Scientist: How does the starting antibody Fv sit on its target, the IS66 family accessory protein TnpB from Pseudomonadota?

Target: MFGPPPGTRVYLACGATDMRKGFDGLAAQVQTVLSQDPYSGAVFCFRGRRGDLLKILVWDGQGLVLVAKRLEKGRFVWPQATGGVVSLTPAMLSMLLEGIDWRMPAWTARPEVVG

Starting design: VH: EVQLVESGGGLVQPGGSLRLSCAASGFKLSYYADNWVRQAPGKGLEWVGEISAGLRGGTTHYAESVKGRFTISRDDSKNSLYLQMNSLKTEDTAVYYCARKPEYYYDDNIRDEFEFPWGQGTTVTVSS VL: DIVMTQTPLSLSVTPGQPASISCKSSQSLVDDEEITWLNWVLQKPGQSPQRLIYEVSNRDSGVPDRFSGSGSGTDFTLKISRVEAEDVGVYYCMQDFKRLTFGQGTKLEIK

In silico complex, binder last:
């Protein structure tokens, strides 16, 4: 997939997203659900209802980039946080993309809820 | 509350032009796919066209029967959807509705966005 | 374009009796997540259309449980277990998989 530069903000929409949405629909959802700027350069992650389809939206300075990934087996591990959005570190994003449980640092905080 | 209100209907001669408006409240039109649907007297519902979600404008699509004659636009500052109808024909006589396409988002705090809002319609009559 | 074909186009039903409306789509309404984008819409006399059923079988808020939807792929059915006077109107199947298209409508009347 890709790894964003250090310091890049990564946001994940906690709910299930209508995967009929494309570039502009997902950008609009960044505003409606996440209360964030889809053109900020932050990385925005969305899952479908079945949990095996992930979409990532990011503004690269010239255009919106949309990446989709489907797991052949299993489901992406997804937060149960209230408030609609969760912030991830780049390391947590890498774990998410591999289908690994990114939520559970053994003794520290859950990913921050933004919203 | 979510509302759509159409206006601008009236009587017009064949070949004429008319602009319909749809004012939205309770949500921002640019965040959704927005549609025009019409219903000729005694007939069923017919999709006219849509404009996609888009914070920097939207992509439009039209039914074959109106392509090239009708133009959909959206004014985000007024939260309004427009249908510019040119080269009108008698078969364009109908009640015109604006409708927001249902788009779904569900999370664990039980937020449902299942609404399919329609306006009350505005009547366009095309006759000599 | 996806064509939606409804049968019958008209129904006259004695109150308390069941009603059934069939809808066929010209192509599959199933997406990559196996969600089927088929809806039923009711237009009561003098009113704007209102959705009754989404995703084949899910009732909208406030829709009585005597309404049920079923089907798969391209073949769908709306059933009303016991028709009441308030159920009169025109029923449309509608797909929202790609744009919006409607069936011809089925006019339901009380005998």
């Amino acid at each position: 997939m890709f790894g964003p530069p250090p310091g890049t903000r990564v946001y994940l929409a906690c709910g299930a997203t209508d995967m009929r949405k494309g570039f502009d629909g997902l950008a609009a959802q960044v505003q409606t659900v996440l209360s964030q700027d889809p053109y900020s350069g932050a990385v925005f992650c969305f899952r479908g209802r079945r949990g095996d389809l992930l979409k990532i939206l990011v503004w690269d300075g010239q255009g919106l980039v949309l990446v989709a990934k489907r797991l052949e087996k299993g489901r992406f591990v997804w937060p149960q946080a209230t408030g609609g959005v969760v912030s991830l570190t780049p390391a947590m994003l890498s774990m998410l993309l591999e289908g690994i449980d990114w939520r559970m640092p053994a003794w520290t905080a859950r990913p921050e809820v933004v919203g | 509350e979510v509302q759509l209100v159409e206006s601008g209907g009236g009587l017009v001669q064949p070949g004429g032009s008319l602009r319909l408006s749809c004012a939205a409240s309770g949500f921002k039109l640019s965040y959704y796919a927005d549609n025009w649907v019409r219903q000729a007297p005694g007939k069923g519902l017919e999709w006219v066209g849509e404009i996609s979600a888009g914070l920097r404008g939207g992509t439009t699509h039209y039914a074959e029967s109106v392509k090239g004659r009708f133009t959909i636009s959206r004014d985000d500052s007024k939260n309004s959807l427009y249908l510019q109808m040119n080269s009108l024909k008698t078969e364009d006589t109908a009640v015109y509705y604006c409708a927001r396409k249902p788009e779904y988002y569900y999370d664990d705090n039980i937020r449902d966005e299942f609404e399919f809002p329609w306006g009350q319609g505005t009547t366009v009559t095309v006759s000599s | 374009d996806i064509v939606m074909t409804q049968t019958p186009l008209s129904l006259s039903v004695t109150p308390g009796q069941p009603a059934s409306i069939s809808c066929k789509s010209s192509q599959s309404l199933v997406d990559d997540e196996e969600i089927t984008w088929l809806n039923w819409v009711l237009q009561k006399p003098g009113q704007s259309p209102q959705r009754l059923i989404y995703e084949v079988s899910n009732r909208d808020s406030g829709v009585p449980d005597r309404f049920s939807g079923s089907g798969s792929g391209t073949d769908f059915t709306l059933k009303i277990s016991r028709v009441e006077a308030e159920d009169v109107g025109v029923y449309y199947c509608m797909q929202d998989f790609k744009r919006l298209t409607f069936g011809q409508g089925t006019k339901l009347e009380i005998k």

Colleague: Structures and binding effects alike are model predictions, untested by any assay. Numbering runs sequentially along each chain. VH Y105 lies against target A13, G15 and V33. VH E103 forms a salt bridge with target K21, while VL D96, E55 and E34 pair with target R20, R49 and R50, respectively. This design is our first reference.

Scientist: What does VH D107N with VL E34R/W37Y do?

Colleague: It ranks lower. VL R34 gives up the salt bridge to target R50 and sits against the similarly charged target R70, a plausible cost. VL Y37 still meets target R20, and VH 107 stays peripheral.

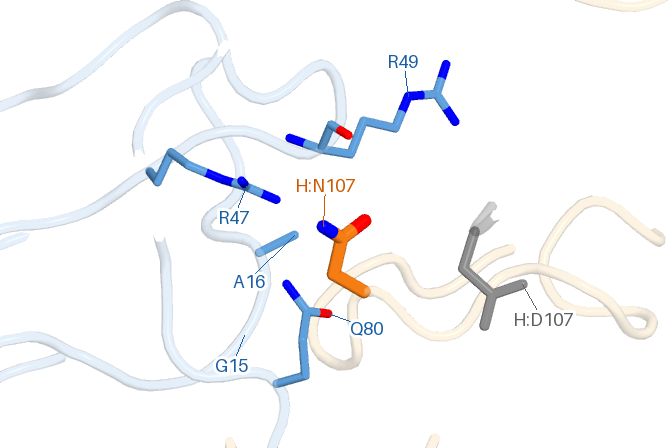
VH D107N near target G15, A16 and Q80, with the old side chain gray, the new one orange and target residues blue. Only one of the repeated predictions is pictured each time, with dashes for its possible hydrogen bonds; the text goes by what most predictions agree on, which may be fewer bonds.

Scientist: And VH R56M/K101E with VL D32E?

Colleague: Predicted affinity decreases sharply. In the reference, VH R56 rests on target Y39, VH K101 is near target R20, and VL D32 hydrogen-bonds through its backbone to target R70. Glutamate near arginine looks attractive, but the variant has no reliable placement to show what goes amiss.

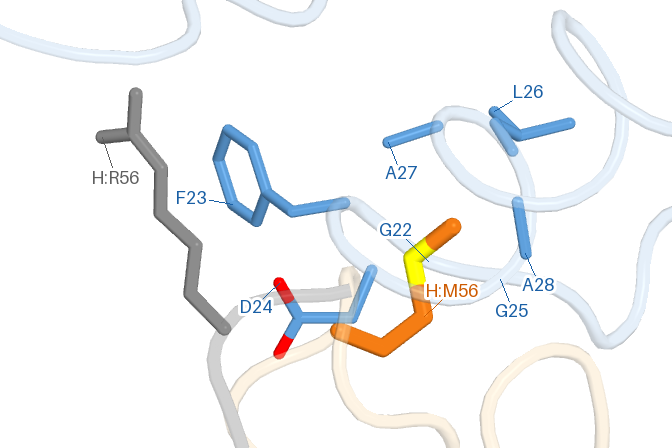
VH R56M with target F23, D24 and A28.

Scientist: What about VH D107N with VL E33D/E34R?

Colleague: It ranks far higher and becomes the reference. The shorter VL D33 keeps contact with target M19, G48 and the R49 backbone. VL R34 now forms a salt bridge with target D52, VL W37 gains target D18, and VH N107 only grazes the surface. The first variant shares VH D107N and VL E34R, so the difference lies in shortening VL 33, keeping VL W37, or both.

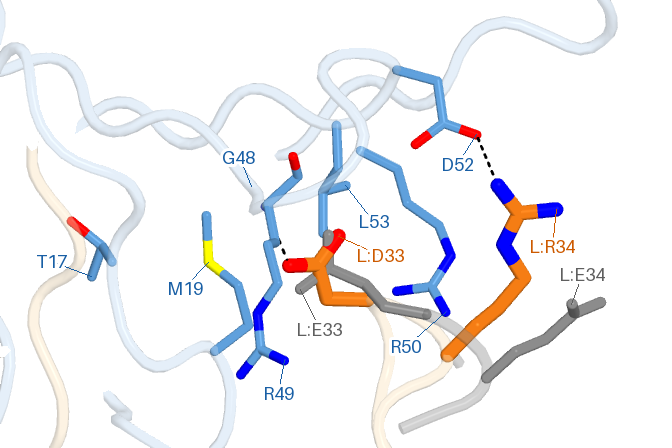
VL E33D/E34R with target M19, R49, R50 and D52.

Scientist: From there, VH P102Y with VL D32Q/W37G?

Colleague: The calculation strongly disfavors it and finds no dependable pose. VH P102 and VL W37 both engage target R20 in the reference, where VL D32 pairs with target K55. Losing a rigid proline, an aromatic ring and a charge could undermine all these contacts.

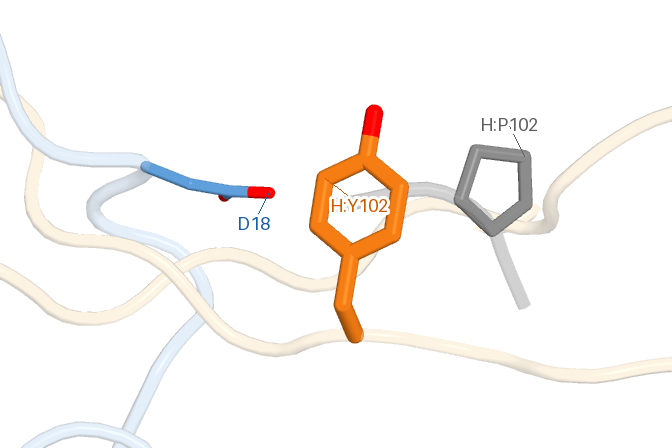
VH P102Y with target D18.

Scientist: How does VH Y104N with VL R34Q fare?

Colleague: It is predicted to weaken binding greatly, and its placement is uncertain. VH Y104 only brushes target A16 to D18 in the reference. Neutral glutamine at VL 34 cannot keep the salt bridge to target D52, which may contribute.

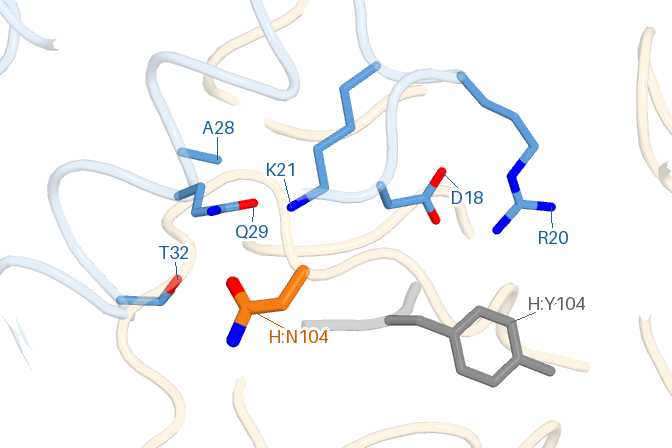
VH Y104N with target D18, R20 and K21.

Scientist: And VH Y106P with VL F97L?

Colleague: The modelled interface improves, making this the reference. VH 106 trades a backbone hydrogen bond with target A16 for packing against target A13, G15 and Q29. Proline's compact ring may suit those small alanine and glycine residues while stiffening the loop. VH Y104 settles onto target A16, though VH R56 leaves target Y39. VL L97 keeps the contact with target R20, and neither mutation can be credited alone.

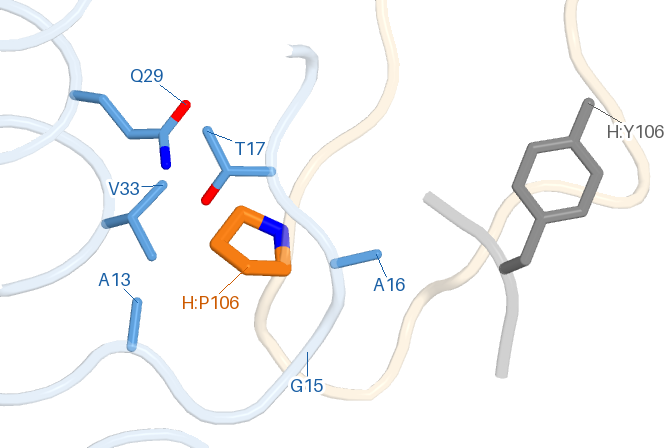
VH Y106P with target A13, G15 and Q29.

Scientist: What happens with VH K28T/Y104L?

Colleague: Predicted affinity decreases. In the reference, VH Y104 spans target A16, T17 and D18 and hydrogen-bonds to target R49. Leucine, lacking the ring and hydroxyl, keeps only target D18, and neighboring VH Y105 and P106 lose some packing. VH 28 makes no lasting contact either way, so leucine seems the likelier cause, though it isn't isolated.

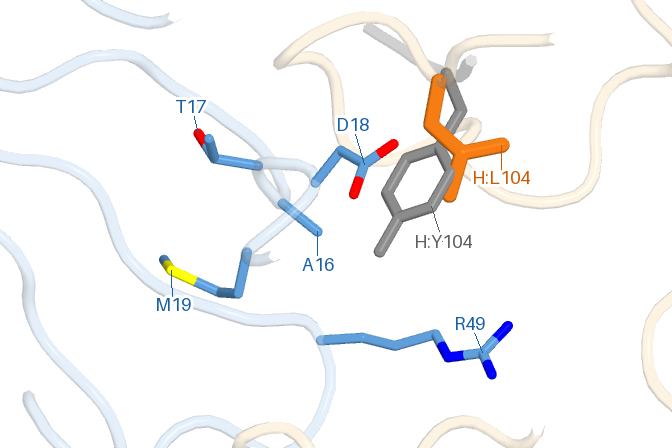
VH Y104L with target A16, D18 and R49.

Scientist: What about VH A53L/E103R with VL D31N?

Colleague: It ranks far lower, with no trustworthy pose. VH E103R puts a positive charge where an acid pairs with target K21, and VH A53L adds bulk near target A28. Either might outweigh any relief from neutralizing VL D31 beside target D18.

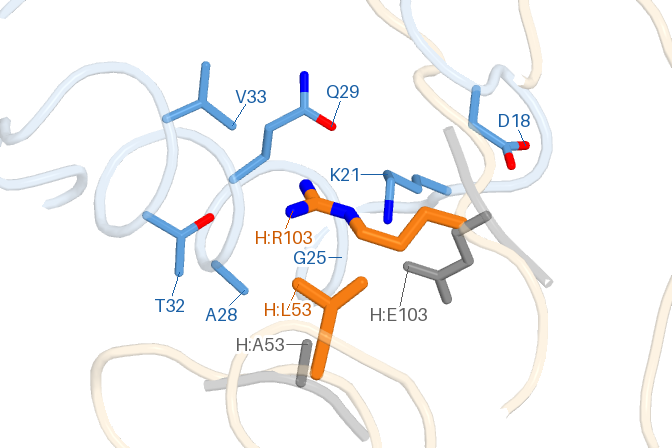
VH A53L/E103R with target K21 and A28.

Scientist: And VH Y104L with VL D31I?

Colleague: This is heavily disfavored by the calculation, which cannot place it reliably. It fares worse than the earlier leucine variant, suggesting that isoleucine suits VL 31 poorly, even though it removes a like charge near target D18.

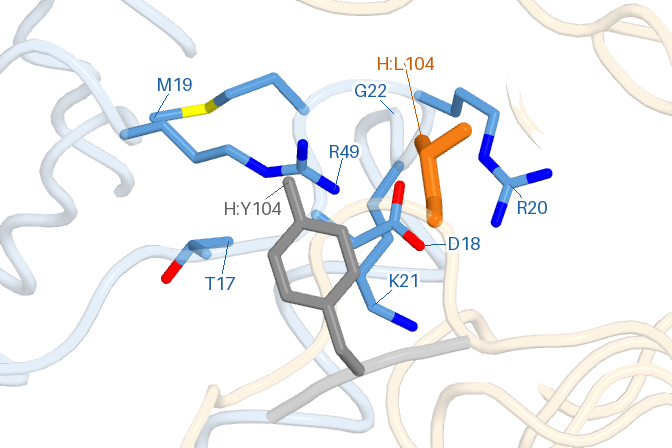
VH Y104L with target T17, D18 and R49.

Scientist: How about VH F114Y with VL R34N?

Colleague: Predicted affinity decreases steeply, and the binding mode is unresolved. VH F114 has no stable target contact, whereas VL R34 lies along target R50 and pairs with target D52. Asparagine probably lacks the reach and charge to replace it.

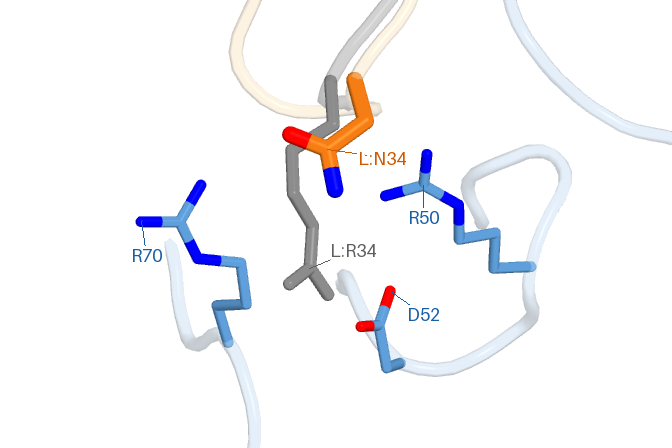
VL R34N with target R50, D52 and R70.

Scientist: What does VH Y31T with VL D33T give?

Colleague: A much lower rank, without a credible pose. VH Y31 rests on target T32, and VL D33 fits against target M19, G48 and L53. Threonine may be too small for the former site or too branched for the latter.

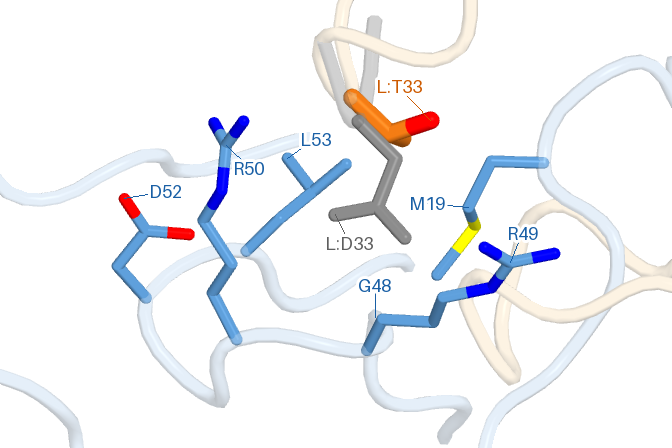
VL D33T with target M19, G48 and L53.

Scientist: And VH Y104M/F114D?

Colleague: The modelled interface deteriorates markedly, and the pose shifts. Methionine keeps target A16 and D18 but loses target T17 and R49, while VH P106 slips off target A13. VH 114 has no consistent target contact, so contacts cannot explain any part it plays.

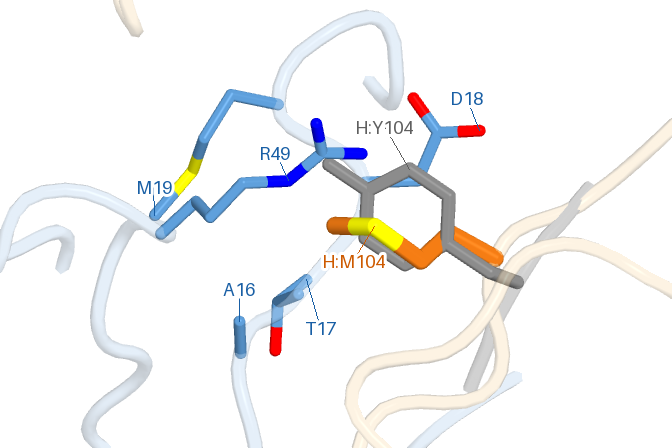
VH Y104M with target A16, D18 and R49.

Scientist: What of VH Y104A with VL D32E/E55G?

Colleague: It is predicted to weaken binding severely, leaving no clear pose. The reference holds target R49 with both VH Y104 and VL E55, and stripping those side chains plausibly releases it. Lengthening VL D32 might also disturb its pairing with target K55.

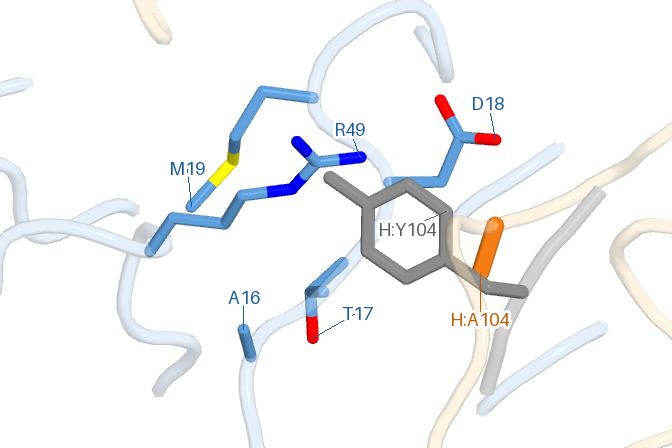
VH Y104A with target T17, D18 and R49.

Scientist: And VL D33Y/R34Q/E55Y?

Colleague: It ranks far lower, and its position is uncertain. The charges that pair with target D52 and R49 disappear, and tyrosine at VL 33 may crowd the site beside target M19.

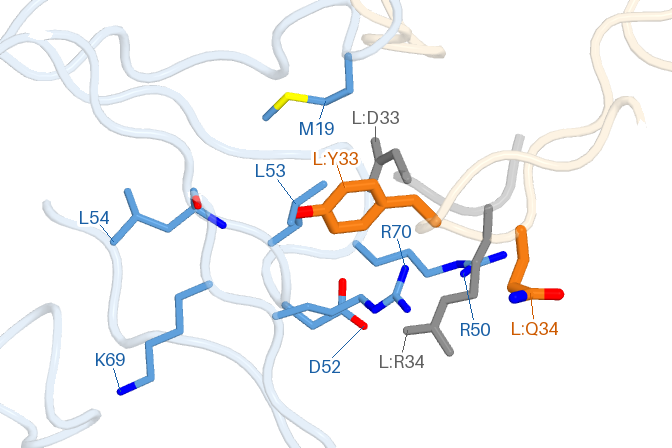
VL D33Y/R34Q with target M19, R50 and D52.

Scientist: Which design comes out best overall?

Colleague: The one carrying VH Y106P/D107N and VL E33D/E34R/F97L. It ranks far above the start, with a confidently predicted interface.

Final design: VH: EVQLVESGGGLVQPGGSLRLSCAASGFKLSYYADNWVRQAPGKGLEWVGEISAGLRGGTTHYAESVKGRFTISRDDSKNSLYLQMNSLKTEDTAVYYCARKPEYYPNDNIRDEFEFPWGQGTTVTVSS VL: DIVMTQTPLSLSVTPGQPASISCKSSQSLVDDDRITWLNWVLQKPGQSPQRLIYEVSNRDSGVPDRFSGSGSGTDFTLKISRVEAEDVGVYYCMQDLKRLTFGQGTKLEIK

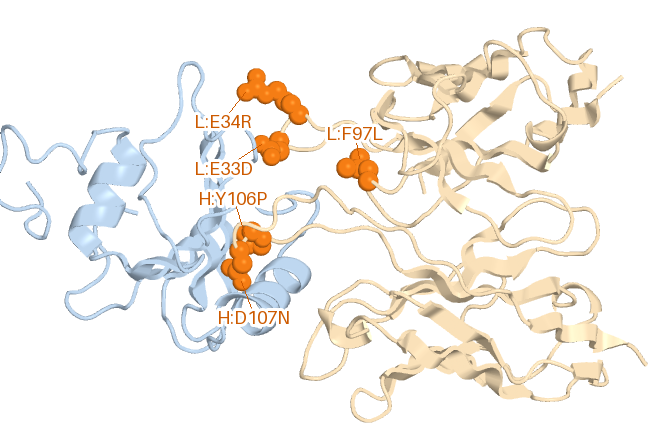
The final complex, with the target pale blue, the binder pale orange and side chains that differ from the start as orange spheres.

Scientist: So what does this target want from a binder?

Colleague: The predictions favor acids facing its basic residues: VH E103 at target K21, and VL D32, E55 and D96 at target K55, R49 and R20. They favor a short aspartate at VL 33 beside a long, positive VL R34 that reaches target D52. Packing comes from aromatic VH Y104 and Y105, compact VH P106, and VL W37 and L97 against target R20.

They argue against removing those salt bridges or swapping VH Y104 for a nonaromatic residue, although the mutations come in groups, so individual roles remain inferences. Nor is every like-charge neighbor worth removing: the variants that do so at VH K101 or VL D31 all rank far lower.